Side-chain changes in a minibinder against a bacterial glyoxalase-like protein

The target was a bacterial glyoxalase/fosfomycin resistance/dioxygenase domain-containing protein. Its site comprised a helix, a neighbouring strand and nearby loops. All structures and all gains or losses described here were computational estimates, not measurements.

Target sequence: MPAVPPSSSSRAPEVENLDDVLDALRAEGCAVDDRIESSEYGRLGWVTDPEGNRLELWEPPPQPKHAEIDR

Starting binder, 92 residues: GYLILRVQIILRLKSGRTYLLVIRTPGKDEEAVRRRMRRILRMLRRIGPDAVPPAPPFPVPPEDEEENRRLVERAKKEGPPIRIQIIPLPPQ

Predicted complex (target, then binder):
């Protein structure tokens, strides 16, 4: 049975996409950097894979004018 | 000059949420860039074993010339970065 945390983590309409992927990588044992950098170009996170490669994960800002993904 | 290899892959997390990942890595040597890409894909399949290369029906942000230029400039200073752009997809 899948365990859901007992917290009141609501079904908020906005999802932190970068955090979601970083959490998955952390669960697989990758070294996820605690820092997340935010700017007008979006959000950046870093992870080191088990071979020592540093990966830069980029969540762009949600601003495509006619490209809506909720459909 | 520098070569930028770009690969797109659909990643489905165990939460059910789906993402389009656009992986970019610059380099001077085509074989080294291909080898690096294979290692990245192997790692990504661990968190989403159903990951497949897509031909998505959804709009994907176009490759940004400025972003490519920034990656090349960083590669000259810090070694080749591996950047993974994360784009959420609707549930399938």
């Amino acid at each position: 049975m899948p365990a859901v945390p007992p917290s009141s983590s609501s079904r908020a309409p906005e999802v932190e996409n970068l955090d979601d992927v970083l959490d998955a990588l952390r669960a697989e044992g990758c070294a996820v950097d605690d820092r997340i950098e935010s700017s007008e170009y979006g959000r950046l996170g870093w992870v080191t894979d088990p071979e020592g490669n540093r990966l830069e994960l980029w969540e762009p800002p949600p601003q495509p004018k006619h490209a809506e993904i909720d459909r | 000059g520098y070569l930028i290899l770009r690969v797109q892959i659909i990643l489905r997390l165990k939460s059910g949420r789906t993402y389009l990942l656009v992986i970019r890595t610059p380099g001077k040597d085509e074989e080294a860039v291909r080898r690096r890409m294979r290692r990245i894909l192997r790692m990504l399949r661990r968190i989403g074993p159903d990951a497949v290369p897509p031909a998505p029906p959804f709009p994907v942000p176009p490759e940004d010339e400025e972003e490519n230029r920034r990656l090349v400039e960083r590669a000259k200073k810090e070694g080749p970065p591996i950047r993974i752009q994360i784009i959420p997809l609707p549930p399938q």

Each step was built on, and compared with, the working design, meaning the best so far.

Step 1 made R17I/I47L, and predicted binding fell sharply. In the binder's second strand, R17 had formed a salt bridge with target D20, which isoleucine cannot do. I47, in its first helix, had rested against target A24, L25 and E28. The variant had no reliable pose, so its contacts were unknown, and it was dropped.

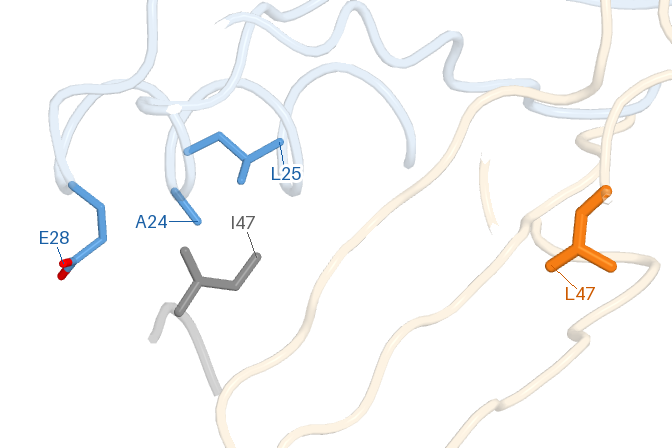
I47L overlaid on the earlier pose near target A24, L25 and E28, with the old side chain gray, the new one orange and target residues blue. Only one of the repeated predictions is pictured each time, with dashes for its possible hydrogen bonds; the text follows the consensus of the predictions, so the two can differ.

Step 2's R17Y/R70T variant, modelled with the target, seemed a far weaker binder. Binder R70 had made no lasting contact, so the lost charge opposite target D20 was the likelier cause, although the model could not place the variant dependably.

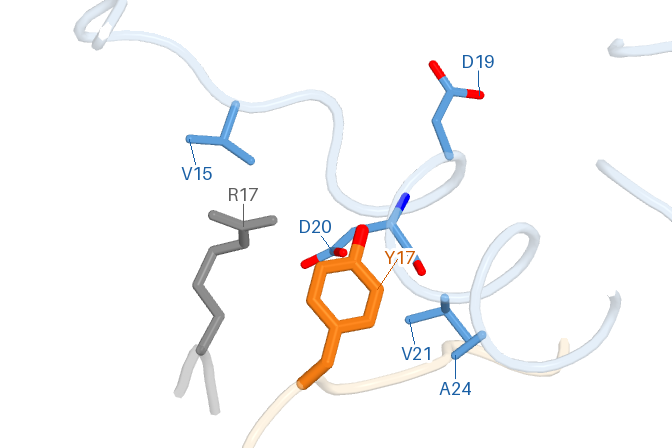
R17Y overlaid on the earlier pose near target D20 and V21.

Step 3 tried P88I/L89Y, and the predicted hold was much looser than the working design's. P88, in the binder's fourth strand, had lain against target N17, while L89 had no regular partner. No clear pose emerged. Losing proline's backbone restraint may have mattered.

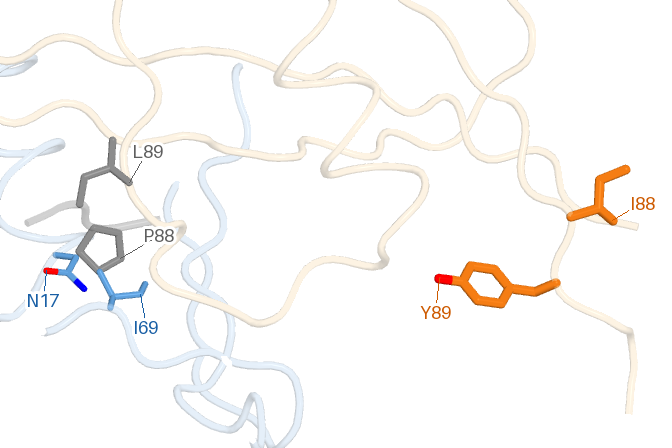
P88I/L89Y overlaid on the earlier pose near target N17 and I69.

In step 4, R42Y/I84M was expected to make binding much weaker. Binder R42 had only grazed target E51, but I84 had touched target L55 and formed backbone hydrogen bonds with target E56 and W58. The new pose was uncertain. Methionine, lacking isoleucine's beta branch, may have supported that strand pairing less well.

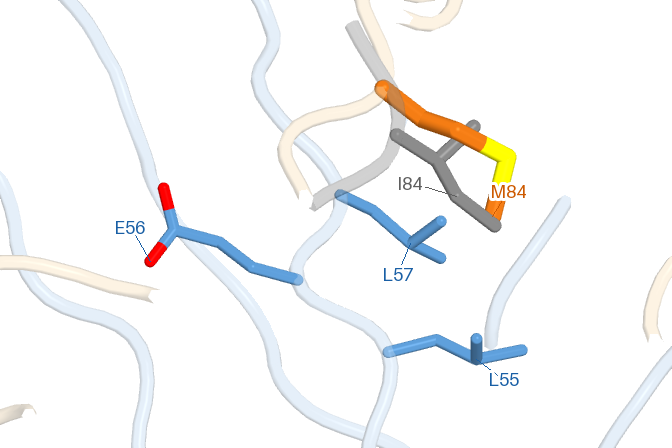
I84M beside target L55, E56 and L57.

Step 5's binder, bearing Y19A/P90N, was predicted to engage far less tightly. Binder Y19 had covered target N17, D20 and V21 and hydrogen-bonded to D20, whereas P90 had no stable contact. Alanine offers neither ring nor hydroxyl, a plausible reason why no trustworthy complex appeared.

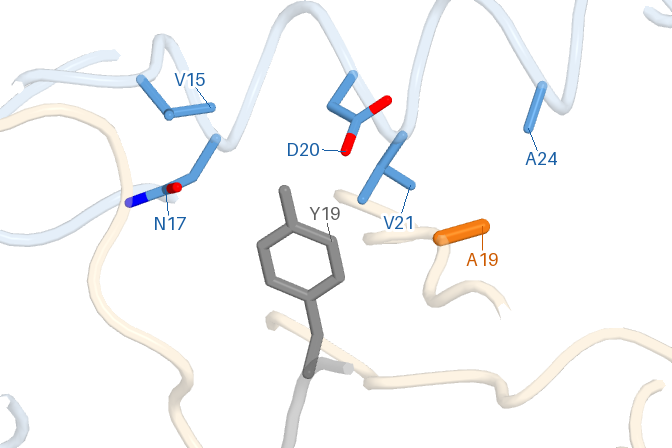
Y19A overlaid on the earlier pose near target N17, D20 and V21.

Step 6, I40L/R83G, came out worse in the prediction, with an unresolved pose. Binder I40 had just brushed target L55. R83 had paired with target E56 and leaned on target W58. Glycine removes both side-chain interactions and tends to loosen a strand.

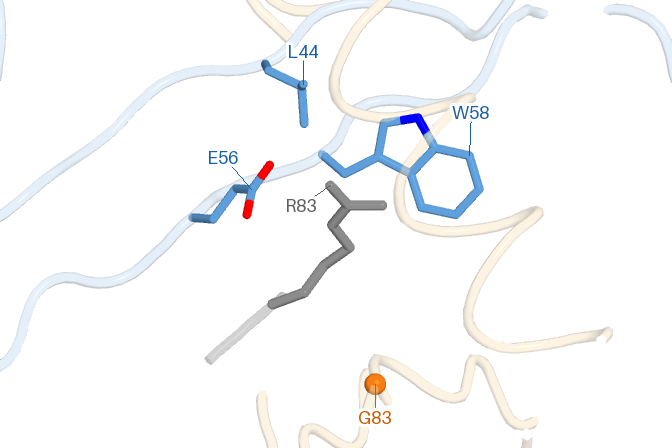
R83G overlaid on the earlier pose near target E56 and W58.

After R17M/I84M in step 7, computed binding was greatly reduced and the pose was unreliable. This again removed the charge facing target D20 and altered the strand beside target L55, and either could have been responsible.

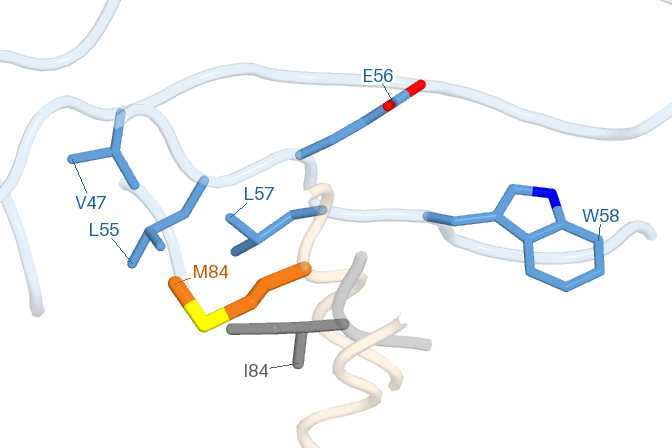
I84M overlaid on the earlier pose near target L55, E56 and L57.

Step 8's P53L/I82A variant appeared a stronger binder in the model. Binder loop position 53 had no persistent target contact before or after. A82 gave up isoleucine's packing against target L55 but kept the backbone hydrogen bond to target E56, and binder I40 now packed against L55. The smaller side chain may have let the helix settle closer, though neither change was tested alone. This became the working design.

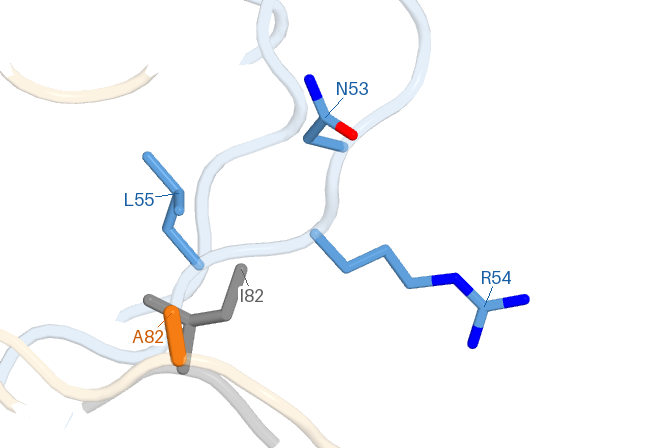
I82A beside target N53, R54 and L55.

Step 9 introduced R83F/I84T, and the modelled hold was far looser than the new working design's. Phenylalanine could not replace the salt bridge to target E56. Threonine kept a beta branch but put a polar group near target L55 and L57. Without a dependable pose, both explanations remained inferences.

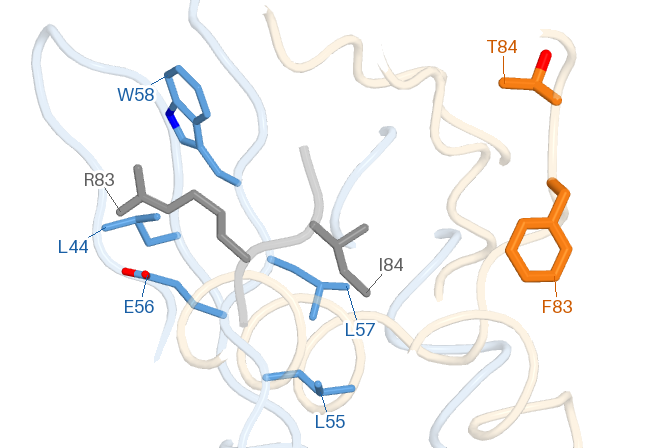
R83F/I84T overlaid on the earlier pose near target L55, E56 and W58.

For step 10, there was reason to expect K14I/R70A/I86V to weaken binding greatly. Binder K14 and R70 had made only glancing contacts. I86 had nestled among target L18, V21 and L57, with its backbone bonded to target W58. Valine, one carbon smaller, may have underfilled that hydrophobic patch, but the pose was not established.

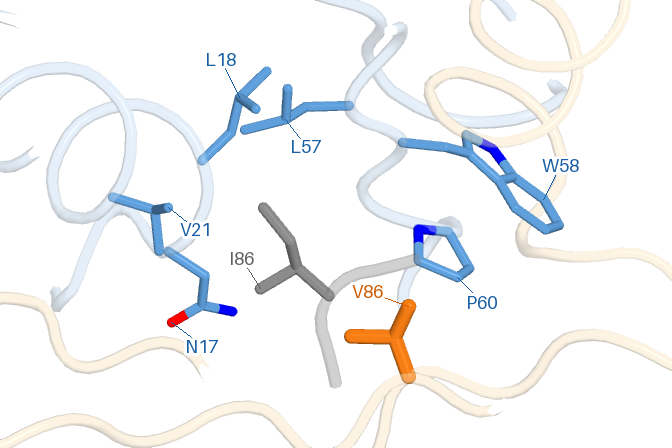
I86V overlaid on the earlier pose near target L18, V21 and L57.

In step 11, the binder carrying Y19G/R39K/Q85R engaged less tightly in the prediction. G19 lost the tyrosine's contacts with the target helix. K39 only skimmed target E51 and N53, where arginine had formed a salt bridge with E51. R85 lay against target W58 and P60 as glutamine had, so the first two changes were the likelier causes.

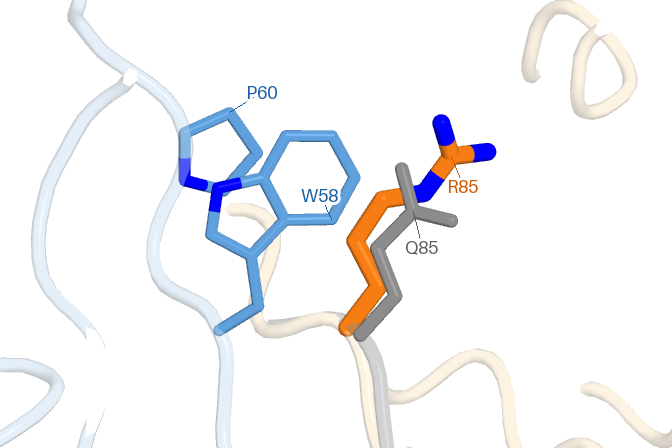
Q85R beside target W58 and P60, with the old binder overlaid on the new pose.

Step 12, R17F/R46Q/I86S, was computed to be far worse and gave no settled pose. Binder R46 had been marginal, near target E28 and P50. The other changes removed the salt bridge to target D20 and put a small polar serine where isoleucine had met the hydrophobic patch.

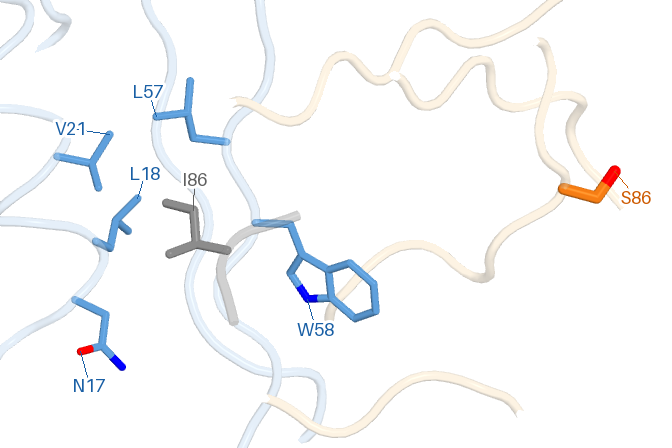
I86S overlaid on the earlier pose near target L18, V21 and L57.

With R39M/R70K/I84Y in step 13, predicted binding dropped steeply. Binder R70 had scarcely touched target Y41. Methionine could not pair with target E51, and tyrosine may have been too bulky where the strands met. The model offered no firm pose to check this against.

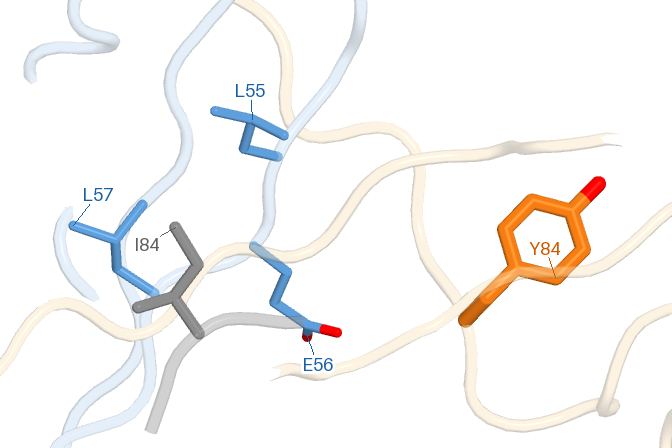
I84Y overlaid on the earlier pose near target L55, E56 and L57.

Step 14's I47S/R83Y/I86A variant looked a much weaker binder when modelled, and its placement was uncertain. It shrank the isoleucine facing target A24 and the one facing target L18, V21 and L57, and removed a charge opposite target E56. Any of these could have contributed.

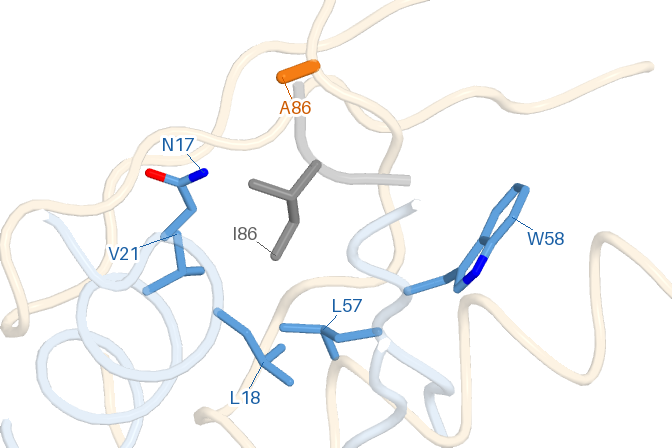
I86A overlaid on the earlier pose near target L18, V21 and L57.

Step 15 made T25E/F58R/P81I, and the predicted hold was far firmer than the working design's. Binder positions 25 and 58 had no consistent target contact before or after. Neither had loop residue P81, but I81 packed against target R54, L55 and E56. Binder E78 and G79 gained backbone hydrogen bonds to target R54, and binder S15 gained a hydrogen bond to target D20. Replacing proline plausibly let the loop extend the strand pairing, though the other changes may have helped. All three were carried forward.

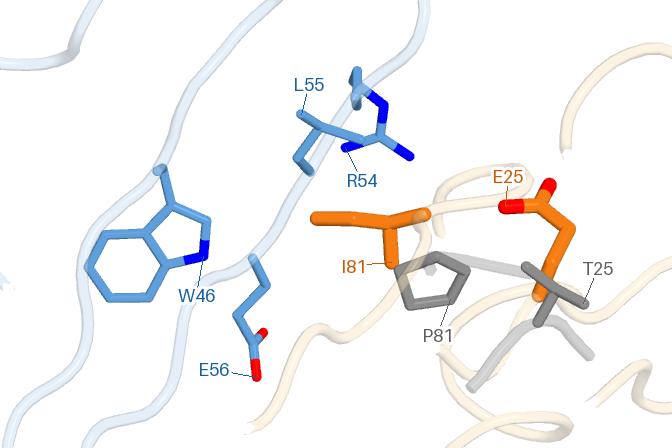
P81I and T25E, shown with target W46, R54, L55 and E56.

In step 16, I81H/P88R was expected to make binding far weaker, and no credible pose was found. More polar histidine may have fitted poorly where isoleucine had met target R54, L55 and E56. Arginine also displaced the proline beside target N17, so the cause stayed ambiguous.

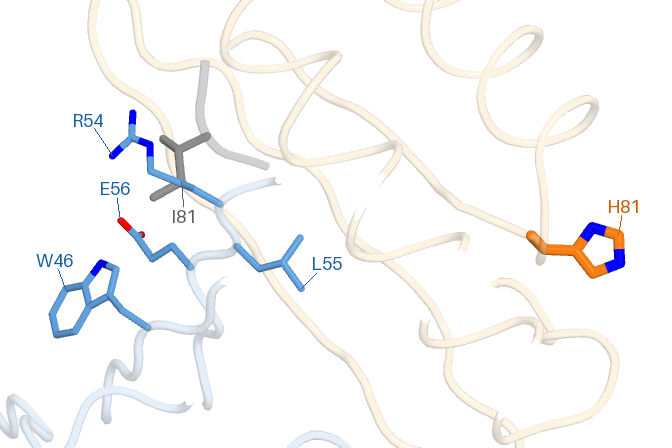
I81H overlaid on the earlier pose near target R54, L55 and E56.

The best design overall came from step 15 and carried T25E/P53L/F58R/P81I/I82A. It was predicted to bind far better than the start, with a confidently modelled interface.

Final sequence: GYLILRVQIILRLKSGRTYLLVIREPGKDEEAVRRRMRRILRMLRRIGPDAVLPAPPRPVPPEDEEENRRLVERAKKEGPIARIQIIPLPPQ

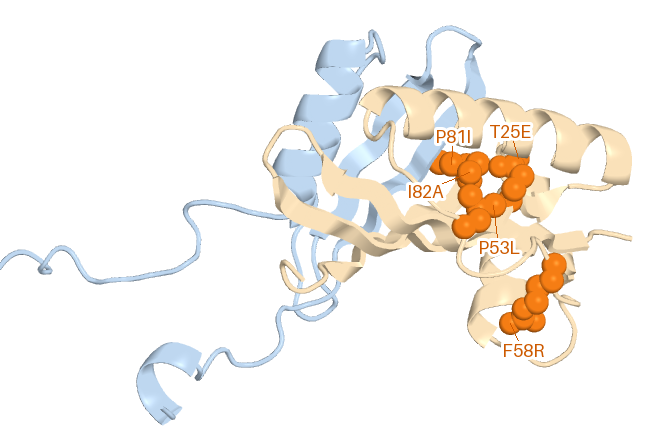
The final complex, with the target pale blue, the binder pale orange and side chains differing from the start as orange spheres.

The predictions favored a binder strand paired with target R54, E56 and W58, with isoleucine at binder position 81, a small residue at 82, and isoleucines at 84 and 86 against target L55 and the L18/V21/L57 patch. Around that strand, the final model used binder Y19's ring and hydroxyl at target D20, hydrophobic I40, M43 and I47 against target L55, L25 and A24, and arginines 39, 46 and 74 opposite target E51, E28 and E56.

The predictions argued against shrinking binder Y19 or I86 and against replacing I84 or P88. They also disfavored removing the charge at binder R17 or R83, although neither was among the final model's main contacts. Every step combined changes, so these preferences for individual positions remained inferences.